# Refining a minibinder against a halobacterial receiver domain

The target is a response regulator receiver domain-containing protein from Halobacteria, and the sequence used here may represent only one domain of it. The site spans parts of its strands, the loops around them and its C-terminal helix, mixing nonpolar surface with charged side chains.

Target sequence: MTTQSGRPENLLVVEDNPGDSRLIEEGFREANSEATLHVVSTGEEALDFVHLRGEYEAAPEPDLILLDWNLPAMDGERLLSELQAAYEDVPVAIMTGSQATEAAIRSVAPDADAYLTKPTEPTAYVDLVRSIY

Starting design, a 63-residue minibinder: PPNFFASPEERRRFSKKVIRRFYRVYAGGRSPTDAQVEEMYAELERLGFDRLDVEVVREYLAR

Predicted structure:
Amino acid sequence: MTTQSGRPENLLVVEDNPGDSRLIEEGFREANSEATLHVVSTGEEALDFVHLRGEYEAAPEPDLILLDWNLPAMDGERLLSELQAAYEDVPVAIMTGSQATEAAIRSVAPDADAYLTKPTEPTAYVDLVRSIY
Amino acid sequence: PPNFFASPEERRRFSKKVIRRFYRVYAGGRSPTDAQVEEMYAELERLGFDRLDVEVVREYLAR
Repeated sequence: MTTQSGRPENLLVVEDNPGDSRLIEEGFREANSEATLHVVSTGEEALDFVHLRGEYEAAPEPDLILLDWNLPAMDGERLLSELQAAYEDVPVAIMTGSQATEAAIRSVAPDADAYLTKPTEPTAYVDLVRSIY
Repeated sequence: PPNFFASPEERRRFSKKVIRRFYRVYAGGRSPTDAQVEEMYAELERLGFDRLDVEVVREYLAR
């Protein structure tokens, strides 16, 4: 008899700022999340992850993608489009530093599933995690 | 509670997509209909869930 077990949730987090990625990881830990976080720091790594290239050849399919908009050396609109084309049923939320920036992002990249404003207080990252998860 | 989404409508739409994804992953890979997603979201909202997470979706699907 084969026992079917649920696969763990896998979240892809695209964030080049190590302080912010640490706060996100701590937020998930404080929320008692059982999700596995896959943090990549560049758009190229994110594309390698979803296309199973290089060090990511055994990467799992994500269940949610958190995409920081301010990635260096990457066209965010193109990156969003490629991530969504790879996984049409996987939610992609863009993270940004302010609501004013959110409006600008929405005008040029309207197809993300959500536009989330990063907390200004480090202790609020658990609340951000709980709001999306 | 902090509001990280631009609007409640965006939160609802995002939450439904999360529900759809988890339904497909954990209900044998079958895609739910829009009506099933709407019904599940409405039920979770009526029960007073103030956040969506995969464990809540798993429990609902186990009914």

All structures and binding changes described here come from a computational model that evaluates predicted interfaces, and none is measured. Each round makes one or more replacements in the binder and compares the result with the incumbent, the best design so far.

## The binder's first helix and N-terminal loop

Round 1 combines R11A and V18A, and the pair is predicted to diminish binding. In the binder's first helix, position 11 has no steady target contact with either side chain. V18, however, rests against the target's P91, which alanine no longer reaches, and the binder's F4 and F5 also lose some packing. The missing nonpolar contact at 18 is the likelier cause, although this round does not separate the replacements.

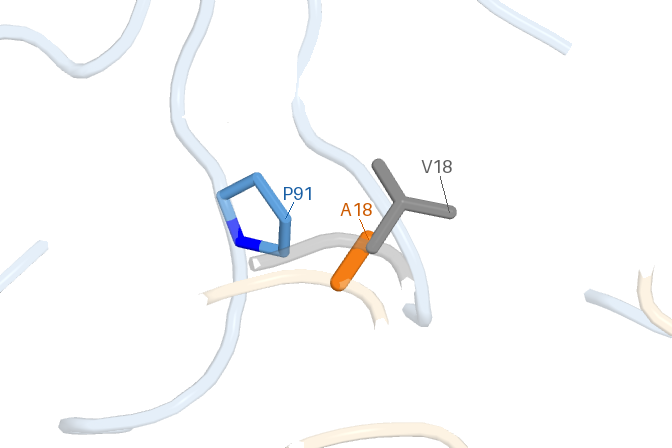
V18A beside the target's P91, with the old side chain in gray, the new one in orange and target residues in blue. Here and below, any dashes link polar atoms that lie close in one sampled model; the description keeps to bonds found in a majority of the models.

In round 2, F4M with R13P is predicted to diminish binding sharply. The binder's F4, in the N-terminal loop, lies against the target's P119, D127 and L128 and forms a backbone hydrogen bond with T117. The binder's R13 sits near the target's similarly charged R106. Removing that repulsion might seem useful, but proline tends to disrupt a helix, and methionine lacks phenylalanine's flat ring. The variant cannot be placed reliably, and either change could be responsible.

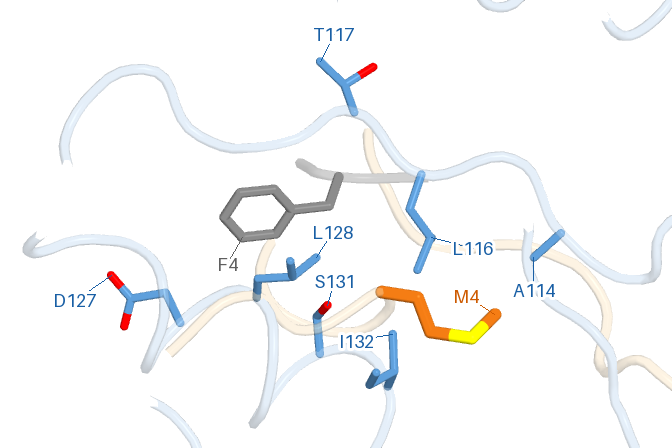
F4M laid onto the earlier design's pose, near the target's L116, T117, D127 and L128.

Round 3 tries F4P alone, which is predicted to diminish binding greatly. Proline removes both the aromatic ring and the backbone NH, so it could disturb the packing and the pairing with the target's T117. With no dependable model of the complex, that remains a guess about this particular sequence background.

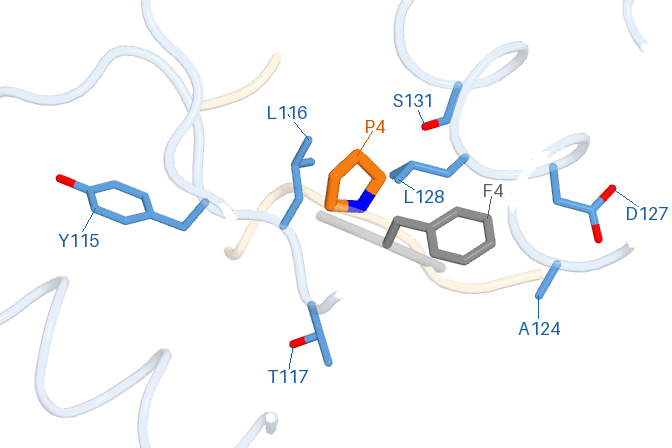
F4P with the target's L116, T117, D127 and L128.

R21M, in round 4, is predicted to diminish binding severely. From the first helix, the binder's R21 forms salt bridges with the target's E61, D63 and D89 and a hydrogen bond to the backbone of P62. Methionine offers length but neither charge nor a hydrogen-bond donor. No convincing arrangement emerges, which suggests that this acidic patch needs a polar partner.

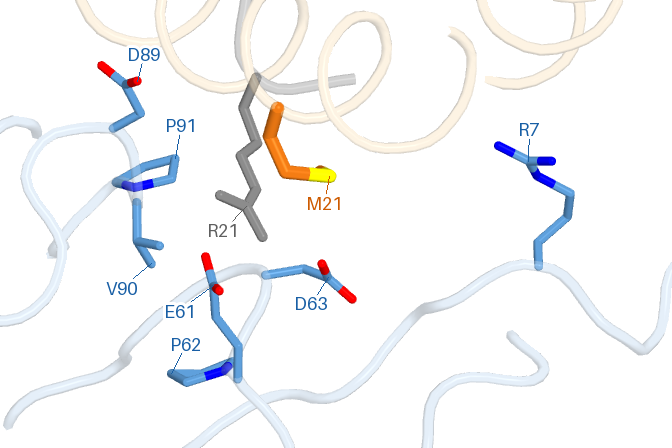
R21M among the target's E61, P62, D63 and D89.

Round 5 makes F14L, and this too is predicted to diminish binding by a wide margin. The binder's F14, on the same helix, nestles among the target's L64, P91, A93, D113, A114 and I132. Leucine is also hydrophobic, yet the binder's position becomes uncertain. This largely nonpolar hollow probably needs the size and shape of the ring.

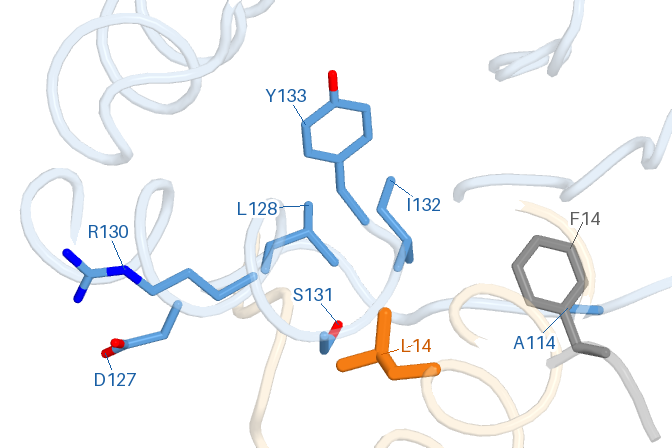
F14L laid onto the earlier design's pose, with the target's A114, L128 and I132.

## The acidic patch and the nonpolar surface beside it

Round 6 pairs R11A with R21H, and predicted binding is essentially unchanged. Position 11 again makes no lasting contact. Histidine gives up the arginine's salt bridges but still touches the target's E61, D63 and D89 and hydrogen-bonds to D63. The binder shifts, and its R24 gains a salt bridge with the target's E61, which may compensate. The starting design remains the incumbent.

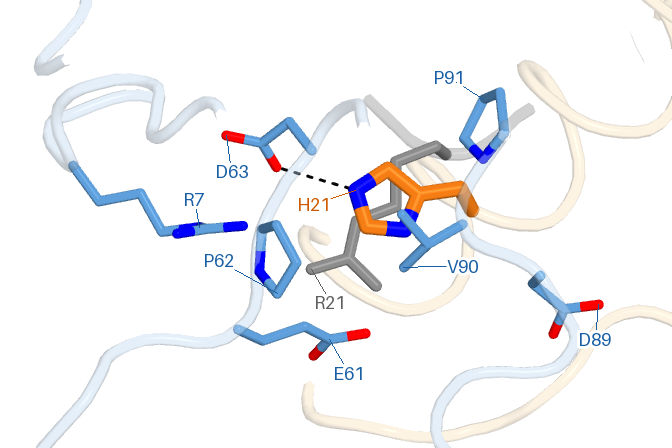
R21H facing the target's E61, D63 and D89.

Together, R13K and F14R are predicted to diminish binding drastically in round 7. Lysine preserves the positive charge near the target's R106, while arginine brings a charge to the position that fills the nonpolar hollow. The model finds no trustworthy placement. Given the leucine result, losing the binder's F14 is the stronger suspect, though R13K is not tested separately.

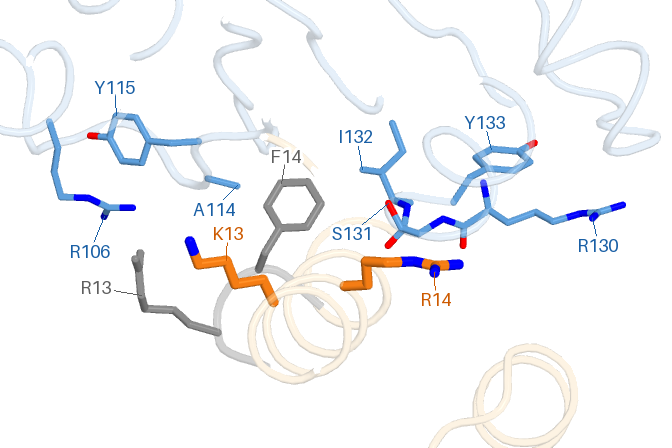
F14R and R13K laid onto the earlier design's pose, with the target's R106, A114 and I132.

In round 8, F4P with Y26G is predicted to boost binding, and this variant becomes the incumbent. The binder's P4 lacks the old backbone bond to the target's T117 but settles against L116, L128 and S131. At the far end of the first helix, the binder's Y26 had touched the target's G6 and hydrogen-bonded to the backbone of R7, whereas glycine only grazes S5.

The contacts do not explain why this pair succeeds where F4P alone fails. Adding Y26G makes the difference, but it is never tried by itself, so the gain belongs to the combination.

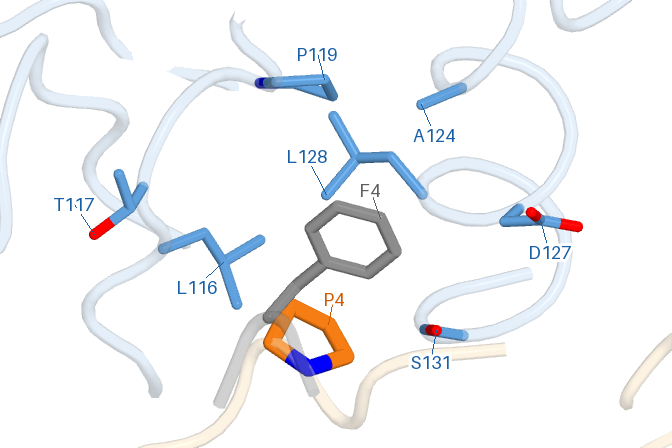
F4P against the target's L116, L128 and S131.

V18S is predicted to diminish binding strongly in round 9. The small, polar serine hardly reaches the target's P91. The binder shifts, its P4 loses the target's L128, and its F5 loses L116 and S131. Together with the alanine variant in round 1, this suggests that valine's nonpolar bulk helps seat the helix and, indirectly, the N-terminal loop.

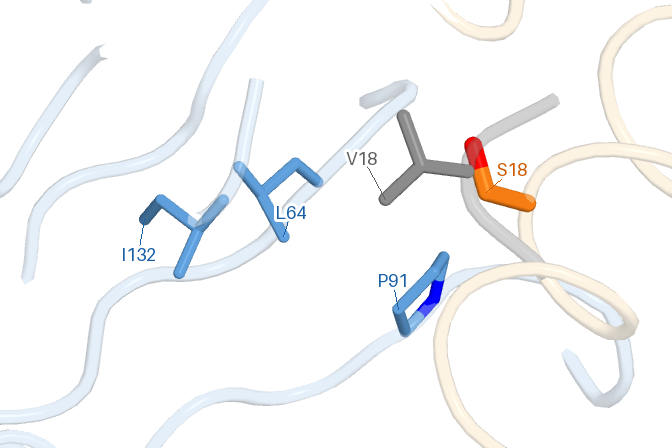
V18S with the target's L64, P91 and I132.

## The target's C-terminus and the acidic patch

Round 10 introduces D53I, which is predicted to boost binding. In the binder's third helix, D53 already touches the target's Y133 and shares a backbone hydrogen bond with it. Isoleucine keeps both and adds packing against the target's I132. A branched hydrocarbon plausibly suits these hydrophobic neighbours better than a carboxylate does. Although the binder's R58 loses a salt bridge with the target's E9, D53I joins the incumbent.

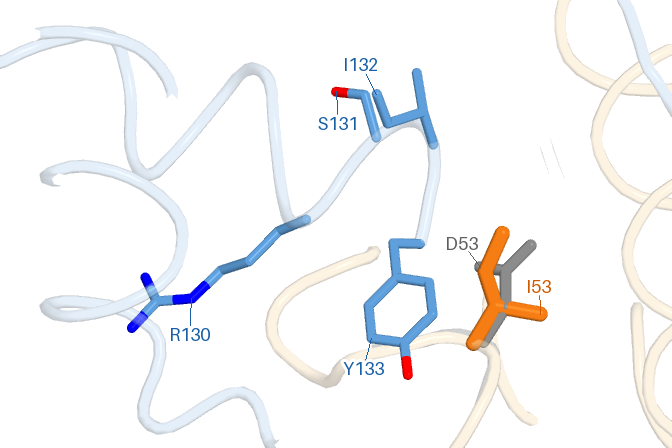
D53I beside the target's I132 and Y133.

Round 11 combines R21H and I53P, a pairing predicted to diminish binding steeply. Histidine cannot be expected to reproduce the arginine's salt bridges, while proline removes the isoleucine side chain and may distort the backbone that pairs with the target's Y133. The complex has no reliable geometry. Because R21H was tolerated in round 6, proline is a natural suspect, but the background has changed since then.

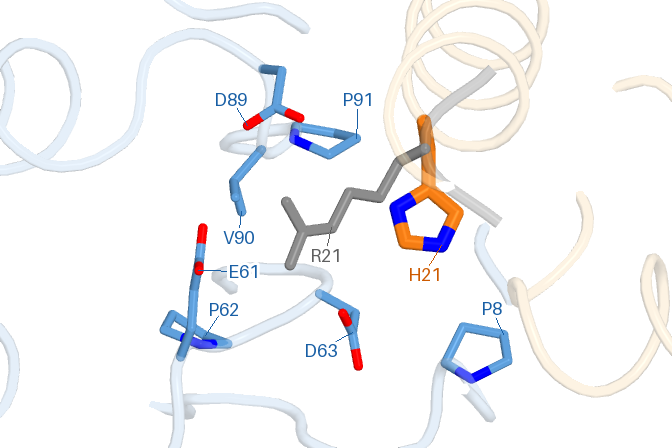
R21H laid onto the earlier design's pose, near the target's E61, D63 and D89.

For K17I with R21P, round 12 gives another large change: the pair is predicted to diminish binding. The binder's K17 forms a salt bridge with the target's D113 and a hydrogen bond to the backbone of E88. These replacements strip away positive charges facing acidic surface and put a proline inside the first helix. No credible docking remains, and the individual effects cannot be separated.

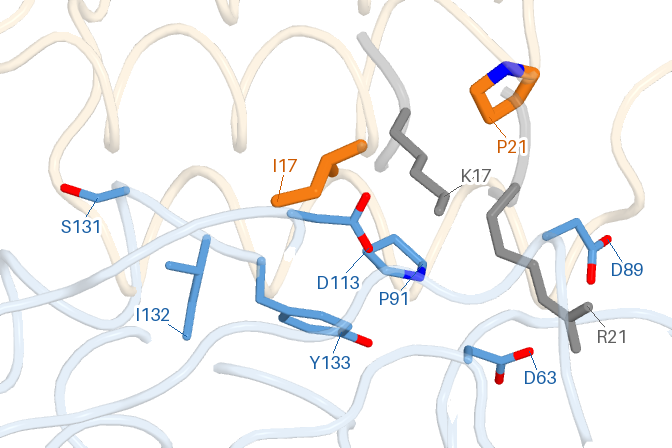
R21P and K17I laid onto the earlier design's pose, with the target's D63, D89, P91 and D113.

D50Y and L52Q, made together in round 13, are predicted to boost binding, and both enter the incumbent. They lie in the loop before the binder's third helix. Tyrosine gives up the aspartate's salt bridge with the target's R130 and finds no stable contact. Glutamine retains the leucine's packing on the target's R130 and Y133 but loses S33. These local losses do not account for the gain. Elsewhere, the binder's R58 recovers its salt bridge with the target's E9, so a subtle repositioning may contribute.

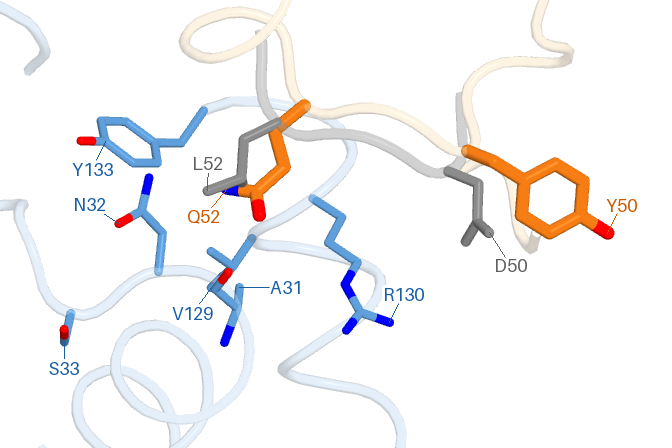
L52Q and D50Y near the target's S33, R130 and Y133.

## The binder's N-terminal end and its first helix

Round 14 tests E10V, which is predicted to diminish binding substantially. Early in the first helix, the binder's E10 forms a salt bridge with the target's R106, hydrogen-bonds to the backbone of Y115 and touches A114. Valine keeps only the A114 contact. The carboxylate's polar interactions therefore appear to matter much more than simply occupying the space.

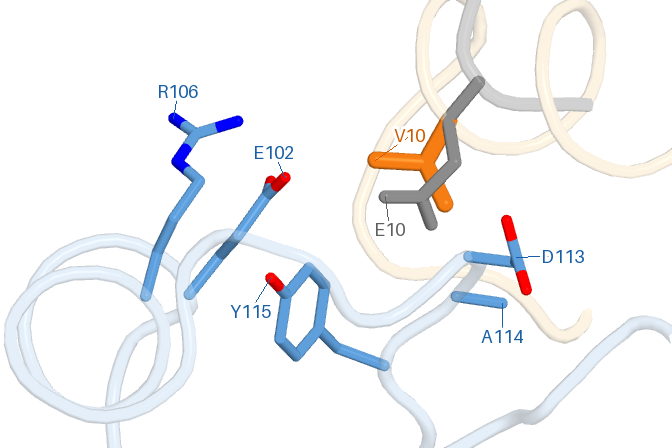
E10V with the target's R106, A114 and Y115.

In round 15, P2R with R21H is predicted to diminish binding heavily. The binder's P2 rests on the target's D127, but arginine forms no salt bridge there and merely brushes S131. Histidine at 21 again trades salt bridges for a hydrogen bond to the target's D63. The binder's P4, Q52 and I53 lose some packing too. Either replacement, or both, may drive the decline.

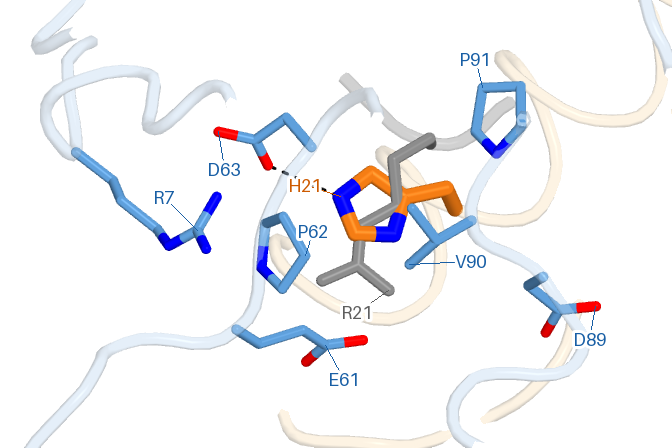
R21H among the target's E61, P62, D63 and D89.

P2V leaves predicted binding about the same in round 16. Valine touches the target's D127 just as proline does, suggesting that another compact nonpolar residue can serve here. The binder's P4 gains a backbone hydrogen bond with the target's T117 and its A6 meets E102, without a clear benefit. The incumbent keeps P2.

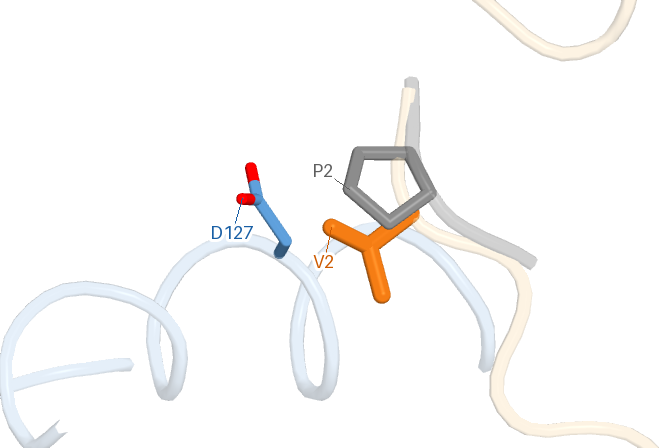
P2V beside the target's D127.

## What this target wants

The best design overall comes from round 13 and carries F4P, Y26G, D50Y, L52Q and D53I. Its interface is modelled with confidence, and it is predicted to bind far better than the starting design.

Final sequence: PPNPFASPEERRRFSKKVIRRFYRVGAGGRSPTDAQVEEMYAELERLGFYRQIVEVVREYLAR

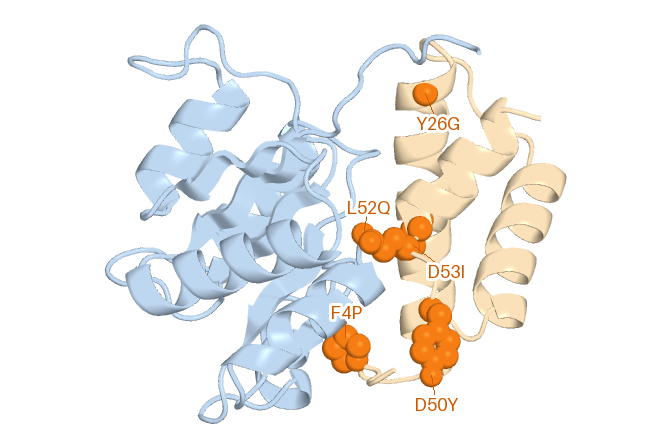
The whole final complex, with the target in pale blue, the binder in pale orange and side chains that differ from the start as orange spheres.

The predictions favor an interface built on the binder's first helix. Position 14 calls for phenylalanine in the hollow around the target's L64, A93 and I132, and position 18 for valine's nonpolar bulk against P91. Complementary charges flank them: the binder's E10 meets the target's R106, and its R21 meets E61, D63 and D89. Histidine at 21 is tolerated in only one of the combinations tried. The binder's K17, paired with the target's D113, also looks worth keeping, though it is never changed alone.

Toward the edges, the predictions favor a hydrophobic residue at binder position 53 against the target's I132 and Y133, and proline or valine at position 2. F4P is supported only alongside Y26G, and D50Y and L52Q only as a pair. They argue against shrinking binder position 14 or 18, putting nonpolar residues at 10 or 21, and introducing proline into the binding helices.